# Substitutions in an antibody Fv modelled against a Serratia lipoprotein

The binder covered a surface made largely of loops, with adjoining helix and strand, on a membrane lipoprotein lipid attachment site-containing protein from Serratia. All structures were computed, and effects on binding were inferred from those models rather than measured.

Target sequence: MRKIILAIVATAIFSGCTTGQLENQKPIFSSHSNKSPEKYTKCLAPKWQDINSTASVIETENGFRITTQGLGALSMATIEPDGAGGSNVNVYAVSRGFNNLWERDAKGCL

Starting Fv: VH: QVQLLESGAVLARPGTSVKISCKASGFTFTNYAFHWVKQRPGQGLEWIGGNDAYDGETMYDPKFQGRVTITADTSTSTVFMELSSLRSEDTAVYYCARGFSGVIDYWGQGTLVTVSS VL: DIQMTQSPSSLSASVGDRVTITCKASQDVGVDLSWYQQKPEKAPKSLIYYASFLMDGVPSRFSGSGSGTDYTLTISSLQPEDFATYYCLQTKFDSYTFGGGTKVEIK

The two are predicted to dock like this:
Amino acid sequence: MRKIILAIVATAIFSGCTTGQLENQKPIFSSHSNKSPEKYTKCLAPKWQDINSTASVIETENGFRITTQGLGALSMATIEPDGAGGSNVNVYAVSRGFNNLWERDAKGCL
Amino acid sequence: QVQLLESGAVLARPGTSVKISCKASGFTFTNYAFHWVKQRPGQGLEWIGGNDAYDGETMYDPKFQGRVTITADTSTSTVFMELSSLRSEDTAVYYCARGFSGVIDYWGQGTLVTVSS
Amino acid sequence: DIQMTQSPSSLSASVGDRVTITCKASQDVGVDLSWYQQKPEKAPKSLIYYASFLMDGVPSRFSGSGSGTDYTLTISSLQPEDFATYYCLQTKFDSYTFGGGTKVEIK
Repeated sequence: MRKIILAIVATAIFSGCTTGQLENQKPIFSSHSNKSPEKYTKCLAPKWQDINSTASVIETENGFRITTQGLGALSMATIEPDGAGGSNVNVYAVSRGFNNLWERDAKGCL
Repeated sequence: QVQLLESGAVLARPGTSVKISCKASGFTFTNYAFHWVKQRPGQGLEWIGGNDAYDGETMYDPKFQGRVTITADTSTSTVFMELSSLRSEDTAVYYCARGFSGVIDYWGQGTLVTVSS
Repeated sequence: DIQMTQSPSSLSASVGDRVTITCKASQDVGVDLSWYQQKPEKAPKSLIYYASFLMDGVPSRFSGSGSGTDYTLTISSLQPEDFATYYCLQTKFDSYTFGGGTKVEIK
């Protein structure tokens, strides 16, 4: 298996929040999962695609990142190895609070 | 497909209570939060509160605190609002609405509550 | 305790006009700002969420913009079916707040 997957992160060019600006905010959700980063991402990415079809997965040196886009970044998850076969999960979203689907789906995938 | 069907109009006396309902269909009830919104004749919209059917968490506008209770019955997919100690300024149309993540996307037809002396 | 101030409270415009309605929050509400249309004796209809995203089925002549405390609903070319009252709603905090409404009349 010699296929290298190159992921291109598209930066929002609209008046909305960038992925970098969103990542600088406090996470709306932080948790640990016993699932590997690959397994956790396989759970979460389709759920976020159901909310917003722009949800995309980027493999990084430190694990995985899922982002959704509108006029700017709407949500982002970082899914990184915990050093013991599980994952450290952080979720960021522009909207906060009551019945938050980004957070709810992240909890459901733990 | 999505439907929020509210209970019928109510005529009530001051000092009594009313409980109105909102029956949800066409979607998974426990994926959403439900809100109640008041509108007096000729006036604007006023948010009363909500119930997150996912985990039962509630929010209320402080102006209604102590007089309103919003509940959800997952077995019947029905949201209720009970308003006590009724007064003439409670005469209004009451809308239920479905929401998620700070978004309201569907509205009931409204329930007229009339408080007459 | 968040106050939402809509301007103007009412306006009259002709078919084809560009209409602009503003909503000002007393505190930063970020993207947690939505817009609703209500025709006489009807339930409200959701137009825009997260300040700028159109709800499904809403005509593209409607647009929303703004962030922080200042938000705008624009109707690029007013149609006869657009006469209604328009409300903003903030949803950032533990208590939601509607603006006072803007009545749009078509001449």

Residues are numbered sequentially along each chain, not by an antibody convention. Each variant was compared with the parent sequence, the best design up to that point.

## Heavy-chain T58A

Heavy-chain Thr58, in CDR-H2, only grazed target Phe98. The T58A variant showed essentially unchanged predicted binding and was not kept. Ala58 made no lasting contact, and although bonds elsewhere rearranged, this side chain appeared to contribute little.

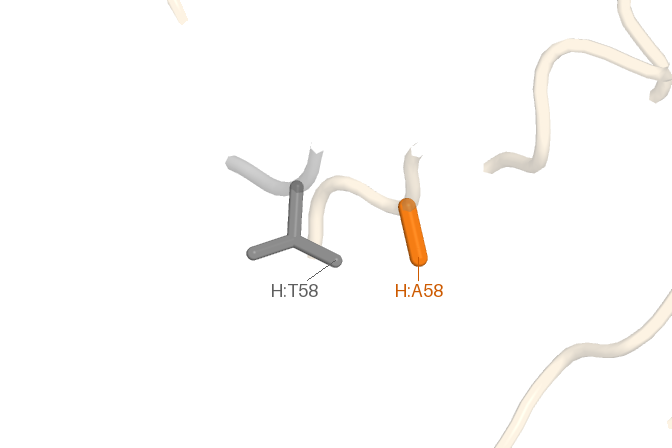
Heavy-chain T58A, with the old side chain gray and the new one orange; target residues, blue in the close-ups, are too distant to appear here. The close-ups each come from a single predicted structure, whose polar contacts are dashed; the text counts only contacts that most of the models share.

## Heavy-chain F100R with light-chain K92R and D94N

Heavy-chain Phe100 (CDR-H3) lay against target Leu101, while light-chain Lys92 and Asp94 (CDR-L3) had no steady contacts. The predicted effect of the three substitutions was favorable for binding, and the variant became the parent.

Heavy-chain Arg100 kept the Leu101 contact and hydrogen-bonded to the backbone of target Ile51. Light-chain Arg92 bonded to the backbone of target Val94 and Gly97 and lay against Arg96, despite their like charges. Light-chain Asn94 brushed target Gly97 and Phe98. The added backbone bonds may explain the gain, though no substitution was tested alone.

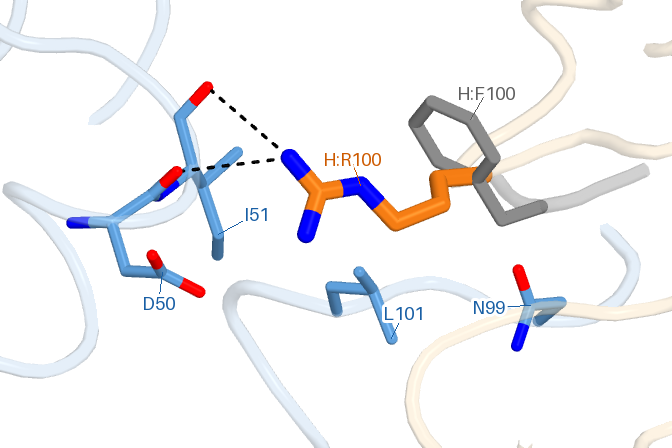
Heavy-chain F100R with target Asp50, Ile51, Asn99 and Leu101.

## Heavy-chain G99Y

Heavy-chain Gly99, in CDR-H3, made marginal contact with target Asn99. Of the parent sequence and the G99Y variant, neither was clearly the better predicted binder, so the parent stayed. Tyr99 rested against Asn99, suggesting that there was room for a large side chain but little reward for bulk alone.

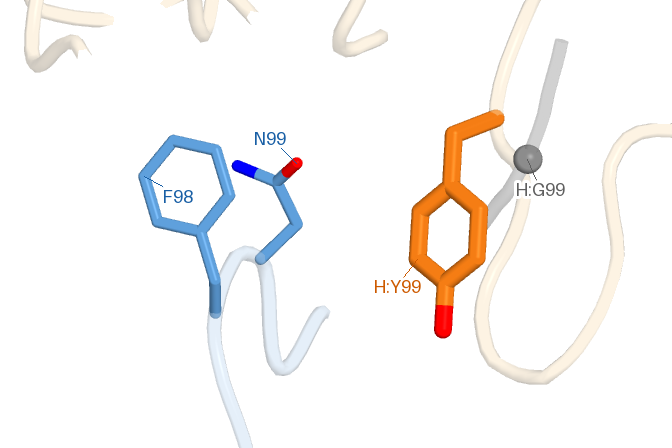
Heavy-chain G99Y with target Phe98 and Asn99.

## Heavy-chain G99Q with light-chain D32I and F93Y

Heavy-chain Gly99 skimmed target Asn99, and light-chain Phe93 (CDR-L3) skimmed target Gly97 and Phe98. Light-chain Asp32 (CDR-L1) hydrogen-bonded to target Ser95 and the Arg96 backbone. With all three replaced, predicted affinity rose, and the variant became the parent.

The pose shifted. Heavy-chain Gln99 bonded to the backbone of target Phe98, light-chain Ile32 gave up the hydrogen bonds and packed against target Val94 and Ser95, and light-chain Tyr93 met target Arg96. Light-chain Tyr50 moved from target Ser95 to Trp102, and light-chain Ser52 reached target Leu71. Better nonpolar packing plausibly helped, but the individual contributions could not be separated.

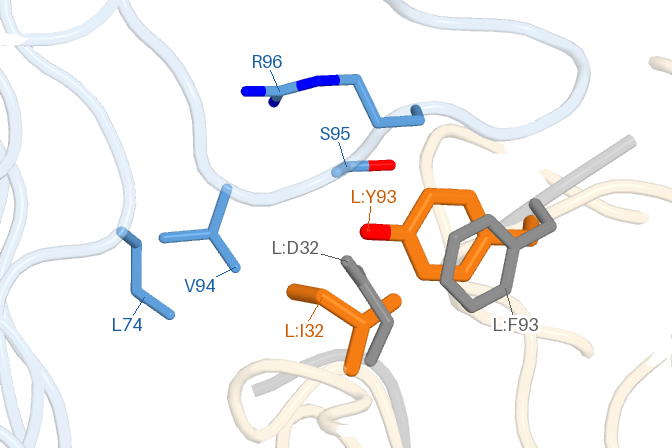
Light-chain D32I and F93Y with target Leu74, Val94, Ser95 and Arg96, the old binder laid onto the new pose.

## Heavy-chain Y54W and R100L with light-chain R92D

Heavy-chain Tyr54 (CDR-H2) rested on target Arg104, and heavy-chain Arg100 touched target Leu101 and bonded to the Asp50 backbone. Light-chain Arg92 ran along target Val94, Arg96 and Gly97. The variant showed far poorer predicted binding and was discarded.

No reliable complex was obtained. Neither leucine nor aspartate can donate side-chain hydrogen bonds as arginine does, which may have mattered, although the larger tryptophan could also have been responsible.

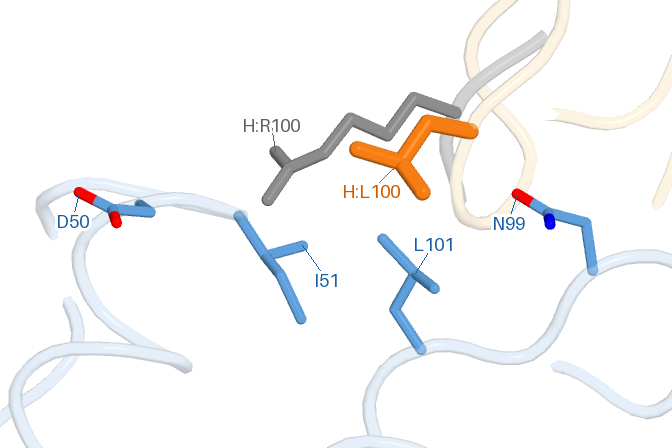
Heavy-chain R100L with target Asp50, Ile51, Asn99 and Leu101, the variant laid onto the parent's pose.

## Heavy-chain D52W and S101T with light-chain I32P

Heavy-chain Asp52 (CDR-H2) touched target Phe98 and Asn99 and formed a salt bridge with Arg104. Heavy-chain Ser101 (CDR-H3) bonded through its backbone to target Asn99 and touched Leu101, while light-chain Ile32 covered target Val94 and Ser95. The modelled effect was strongly unfavorable for binding, and the parent was retained.

The variant could not be placed with confidence. Loss of the salt bridge, crowding by branched threonine and a backbone constrained by proline were all possible causes.

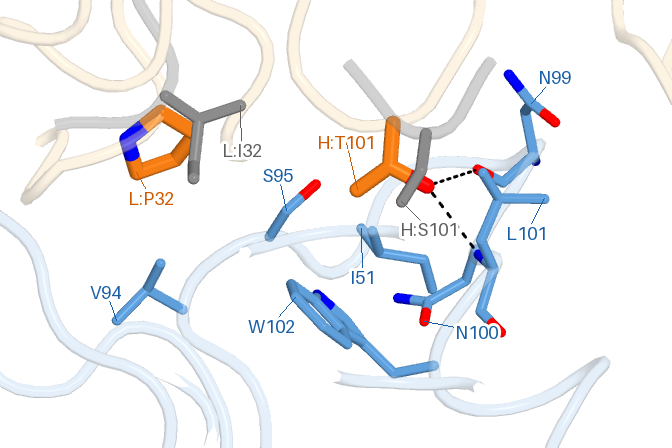
Heavy-chain S101T and light-chain I32P with target Ile51, Val94, Ser95, Asn99, Asn100, Leu101 and Trp102.

## Light-chain S52N

Light-chain Ser52, in CDR-L2, lay against target Leu71. Of the parent sequence and the S52N variant, the better predicted binder was the variant, which was carried forward. The asparagine kept that contact, while light-chain Val31 also reached Leu71 and light-chain Tyr96 met target Gly97. With no new hydrogen bond, the gain may have reflected a closer fit around the leucine.

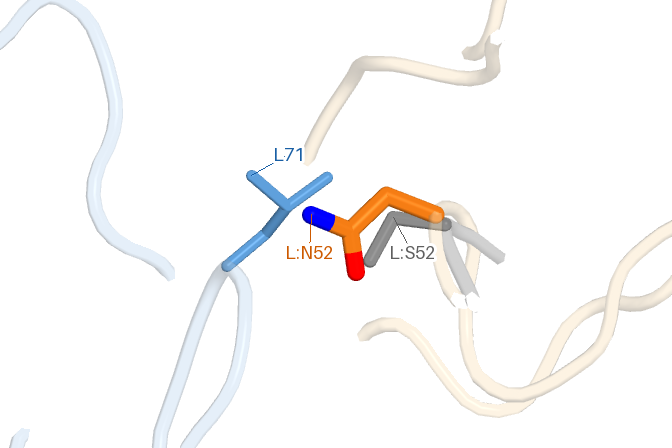
Light-chain S52N with target Leu71.

## Heavy-chain G50L

Heavy-chain Gly50, in CDR-H2, was only just in contact with target Phe98. On its replacement by leucine, predicted affinity fell sharply, and the substitution was dropped. Leu50 packed against Phe98, but heavy-chain Ala33 and His35 lost hold of the ring, and light-chain Tyr93 left target Arg96. The side chain probably took up space that Phe98 needed to settle among its neighbors.

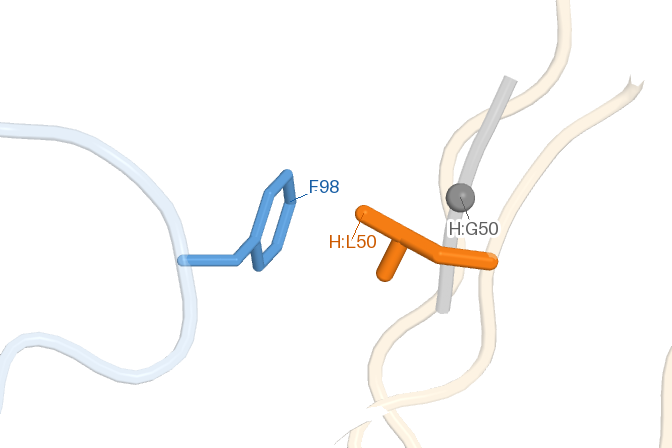
Heavy-chain G50L with target Phe98.

## Heavy-chain Y54N and R100D with light-chain N94G

Heavy-chain Tyr54 and Arg100 contacted target Arg104 and Leu101, respectively, and light-chain Asn94 contacted target Phe98. This variant showed much poorer computed binding and was set aside.

Its pose was uncertain. Each replacement was smaller and probably sacrificed packing, and heavy-chain Asp100 would have brought negative charge near target Asp50. The loss could not be assigned to any one change.

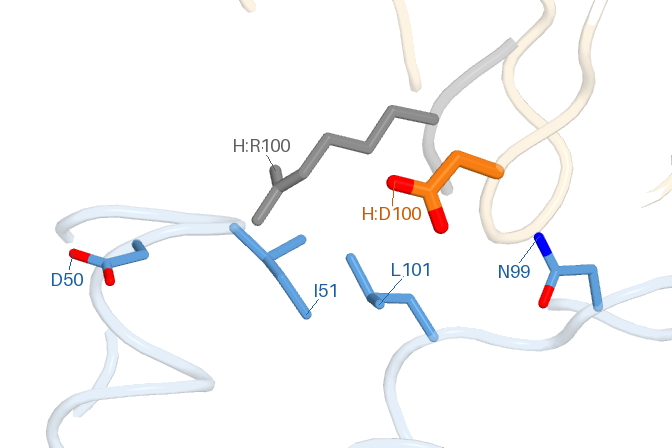
Heavy-chain R100D with target Asp50, Ile51, Asn99 and Leu101.

## Heavy-chain M59R and S101D with light-chain Y50L

Heavy-chain Met59 (CDR-H2) touched target Phe98, and heavy-chain Ser101 bonded to target Asn99 and touched Leu101. Light-chain Tyr50 (CDR-L2) spanned target Leu74 and Trp102. The predicted effect of the combination was highly unfavorable, so the parent stood.

No dependable pose emerged. Placing charges beside nonpolar target residues may have been costly, as may the removal of the tyrosine ring.

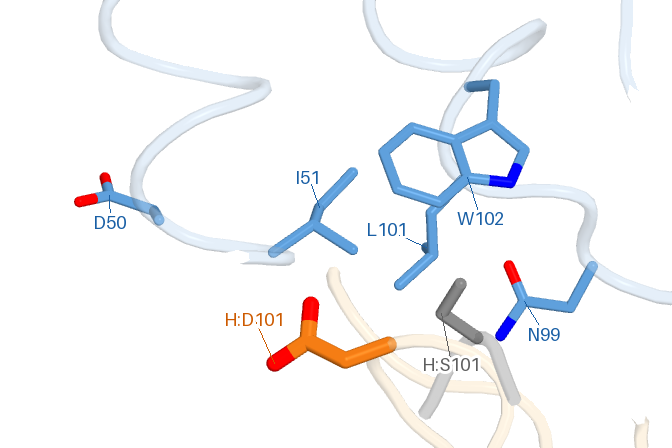
Heavy-chain S101D with target Asp50, Ile51, Asn99, Leu101 and Trp102.

## Heavy-chain G50D

Heavy-chain Gly50 sat at the edge of contact with target Phe98. Of the parent sequence and the G50D variant, the parent was by far the better predicted binder and was kept. The variant had no convincing pose. Together with G50L, this suggested a lack of room for a side chain, perhaps compounded here by burying a charge.

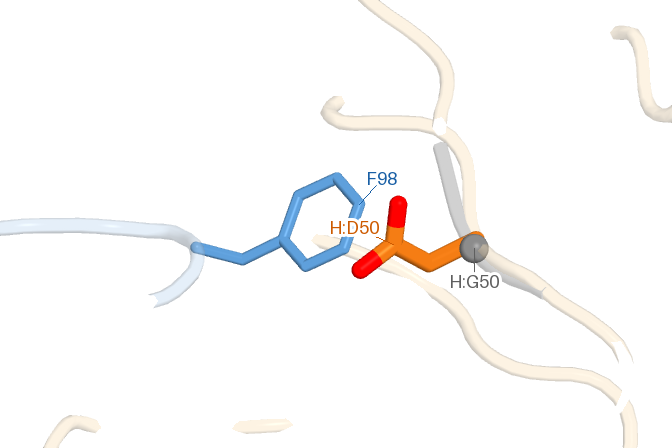
Heavy-chain G50D with target Phe98, the variant laid onto the parent's pose.

## Heavy-chain M59A

Heavy-chain Met59 packed against target Phe98. When it was shortened to alanine, predicted affinity rose, and the variant became the parent. Ala59 still touched Phe98, while heavy-chain Asp52 stopped packing against target Asn99. The contacts did not explain the gain, though a small residue may have given the ring more room.

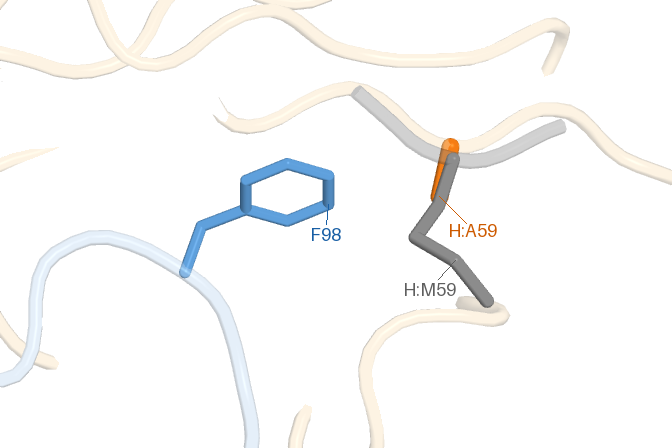
Heavy-chain M59A with target Phe98.

## Light-chain Y96F

Light-chain Tyr96, in CDR-L3, packed against target Phe98 and hydrogen-bonded to its backbone. The Y96F variant showed about the same predicted binding and was not adopted. The phenylalanine kept the packing without the bond. Heavy-chain Trp47 and Glu57 lost contact with Phe98, while heavy-chain Gln99 gained contact with target Asn99. The hydroxyl thus appeared dispensable.

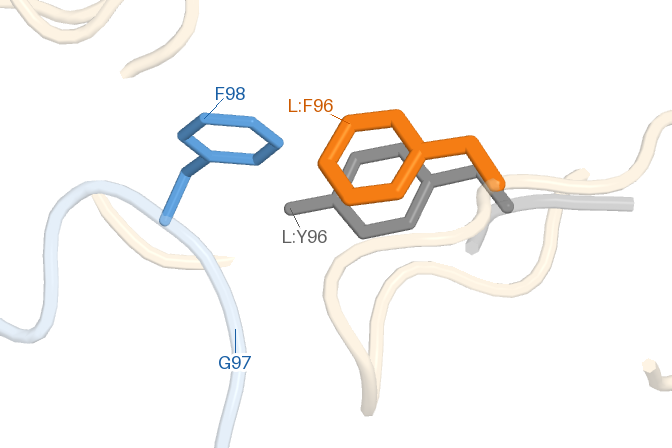
Light-chain Y96F with target Gly97 and Phe98.

## Heavy-chain Y32F

Heavy-chain Tyr32, in CDR-H1, brushed target Asn99. The computed effect of Y32F was roughly neutral for binding, and the parent stayed. Phe32 made the same glancing contact, consistent with a peripheral position where the hydroxyl did little.

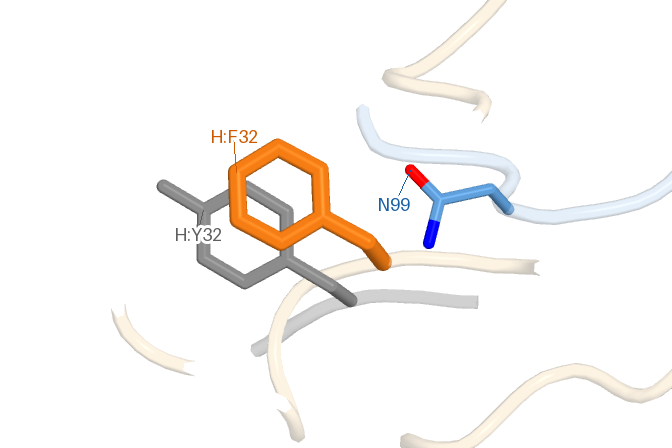
Heavy-chain Y32F with target Asn99.

## Light-chain Y50I

Light-chain Tyr50 lay across target Leu74 and Trp102. Between the parent sequence and the Y50I variant, the models strongly favored the parent, which was retained. Ile50 reached Leu74 but not Trp102, and heavy-chain Trp47 and Gln99 lost their contacts with target Phe98. A shorter aliphatic side chain apparently could not replace the ring, in keeping with the earlier combination containing Y50L.

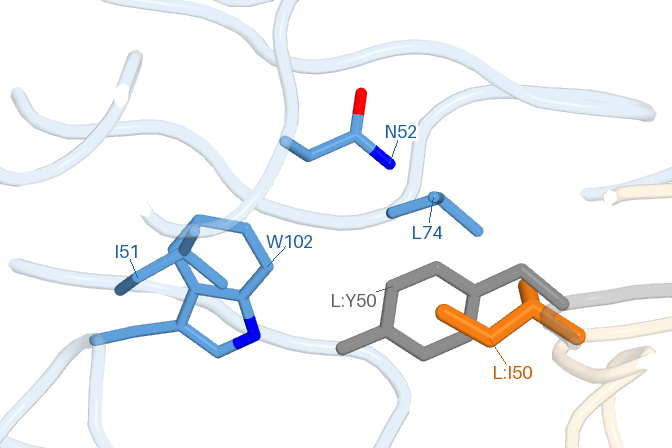
Light-chain Y50I with target Ile51, Asn52, Leu74 and Trp102.

## Light-chain F53Y

Light-chain Phe53, in CDR-L2, rested on target Asn52, Thr54 and Gly70. With tyrosine in its place, predicted affinity fell steeply, and the variant was discarded. Tyr53 hydrogen-bonded to target Asn52 but lost the packing. The salt bridges from heavy-chain Asp52 to target Arg104 and from heavy-chain Arg100 to target Asp50 also disappeared, suggesting that accommodating the hydroxyl disturbed the wider interface.

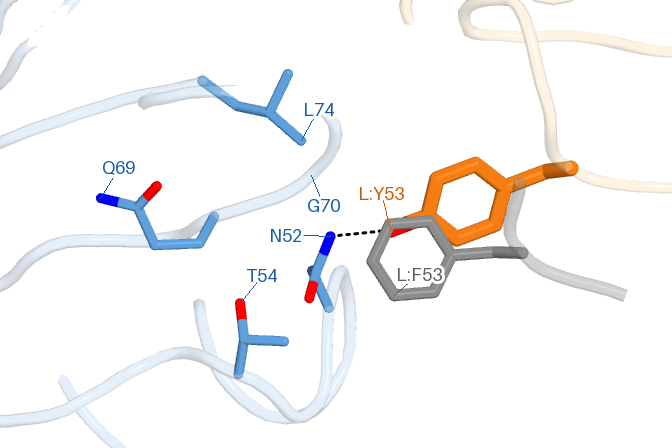
Light-chain F53Y with target Asn52, Thr54, Gln69, Gly70 and Leu74.

## Light-chain A51V

Light-chain Ala51, in CDR-L2, grazed target Leu71. The A51V variant showed far poorer predicted binding and was not kept. Val51 packed against Leu71, but heavy-chain Trp47 left target Phe98, heavy-chain Asp52 lost its salt bridge, and heavy-chain Arg100 lost its bond to the target Asp50 backbone. The branched side chain may have nudged the target out of position.

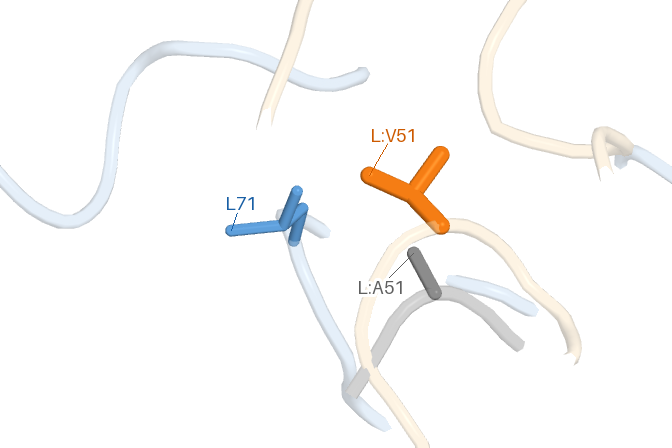
Light-chain A51V with target Leu71.

## Final design and what the predictions favor

The best design carried heavy-chain M59A, G99Q and F100R and light-chain D32I, S52N, K92R, F93Y and D94N. Its interface was modelled with confidence, and its predicted binding was far better than that of the starting Fv.

Final sequence: VH: QVQLLESGAVLARPGTSVKISCKASGFTFTNYAFHWVKQRPGQGLEWIGGNDAYDGETAYDPKFQGRVTITADTSTSTVFMELSSLRSEDTAVYYCARQRSGVIDYWGQGTLVTVSS VL: DIQMTQSPSSLSASVGDRVTITCKASQDVGVILSWYQQKPEKAPKSLIYYANFLMDGVPSRFSGSGSGTDYTLTISSLQPEDFATYYCLQTRYNSYTFGGGTKVEIK

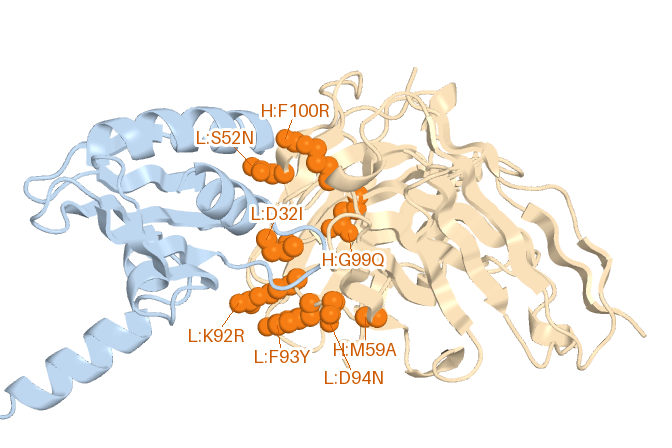
The final complex, with the target pale blue, the binder pale orange and side chains that differ from the start as orange spheres.

The target loop from Val94 to Asn99 carried much of the interface. The predictions favored a roomy pocket for its Phe98, lined by heavy-chain Ala33, His35 and Trp47 and a tyrosine or phenylalanine at light-chain 96, with glycine at heavy-chain 50 and alanine at 59. The loop's backbone offered hydrogen bonds to heavy-chain Gln99 and Ser101 and light-chain Arg92, while light-chain Ile32 covered target Val94. Nearby, heavy-chain Asp52 and Arg100 complemented the charges of target Arg104 and Asp50. These loop-binding and charged residues were varied in combinations, so their individual importance remained uncertain.

In light-chain CDR-L2, the predictions favored Tyr50 against target Leu74 and Trp102, a small Ala51 and an asparagine at 52 beside target Leu71, and Phe53 without a hydroxyl. They argued against filling the space beside target Phe98, removing the ring of light-chain Tyr50, or adding a local contact at the expense of packing and salt bridges elsewhere.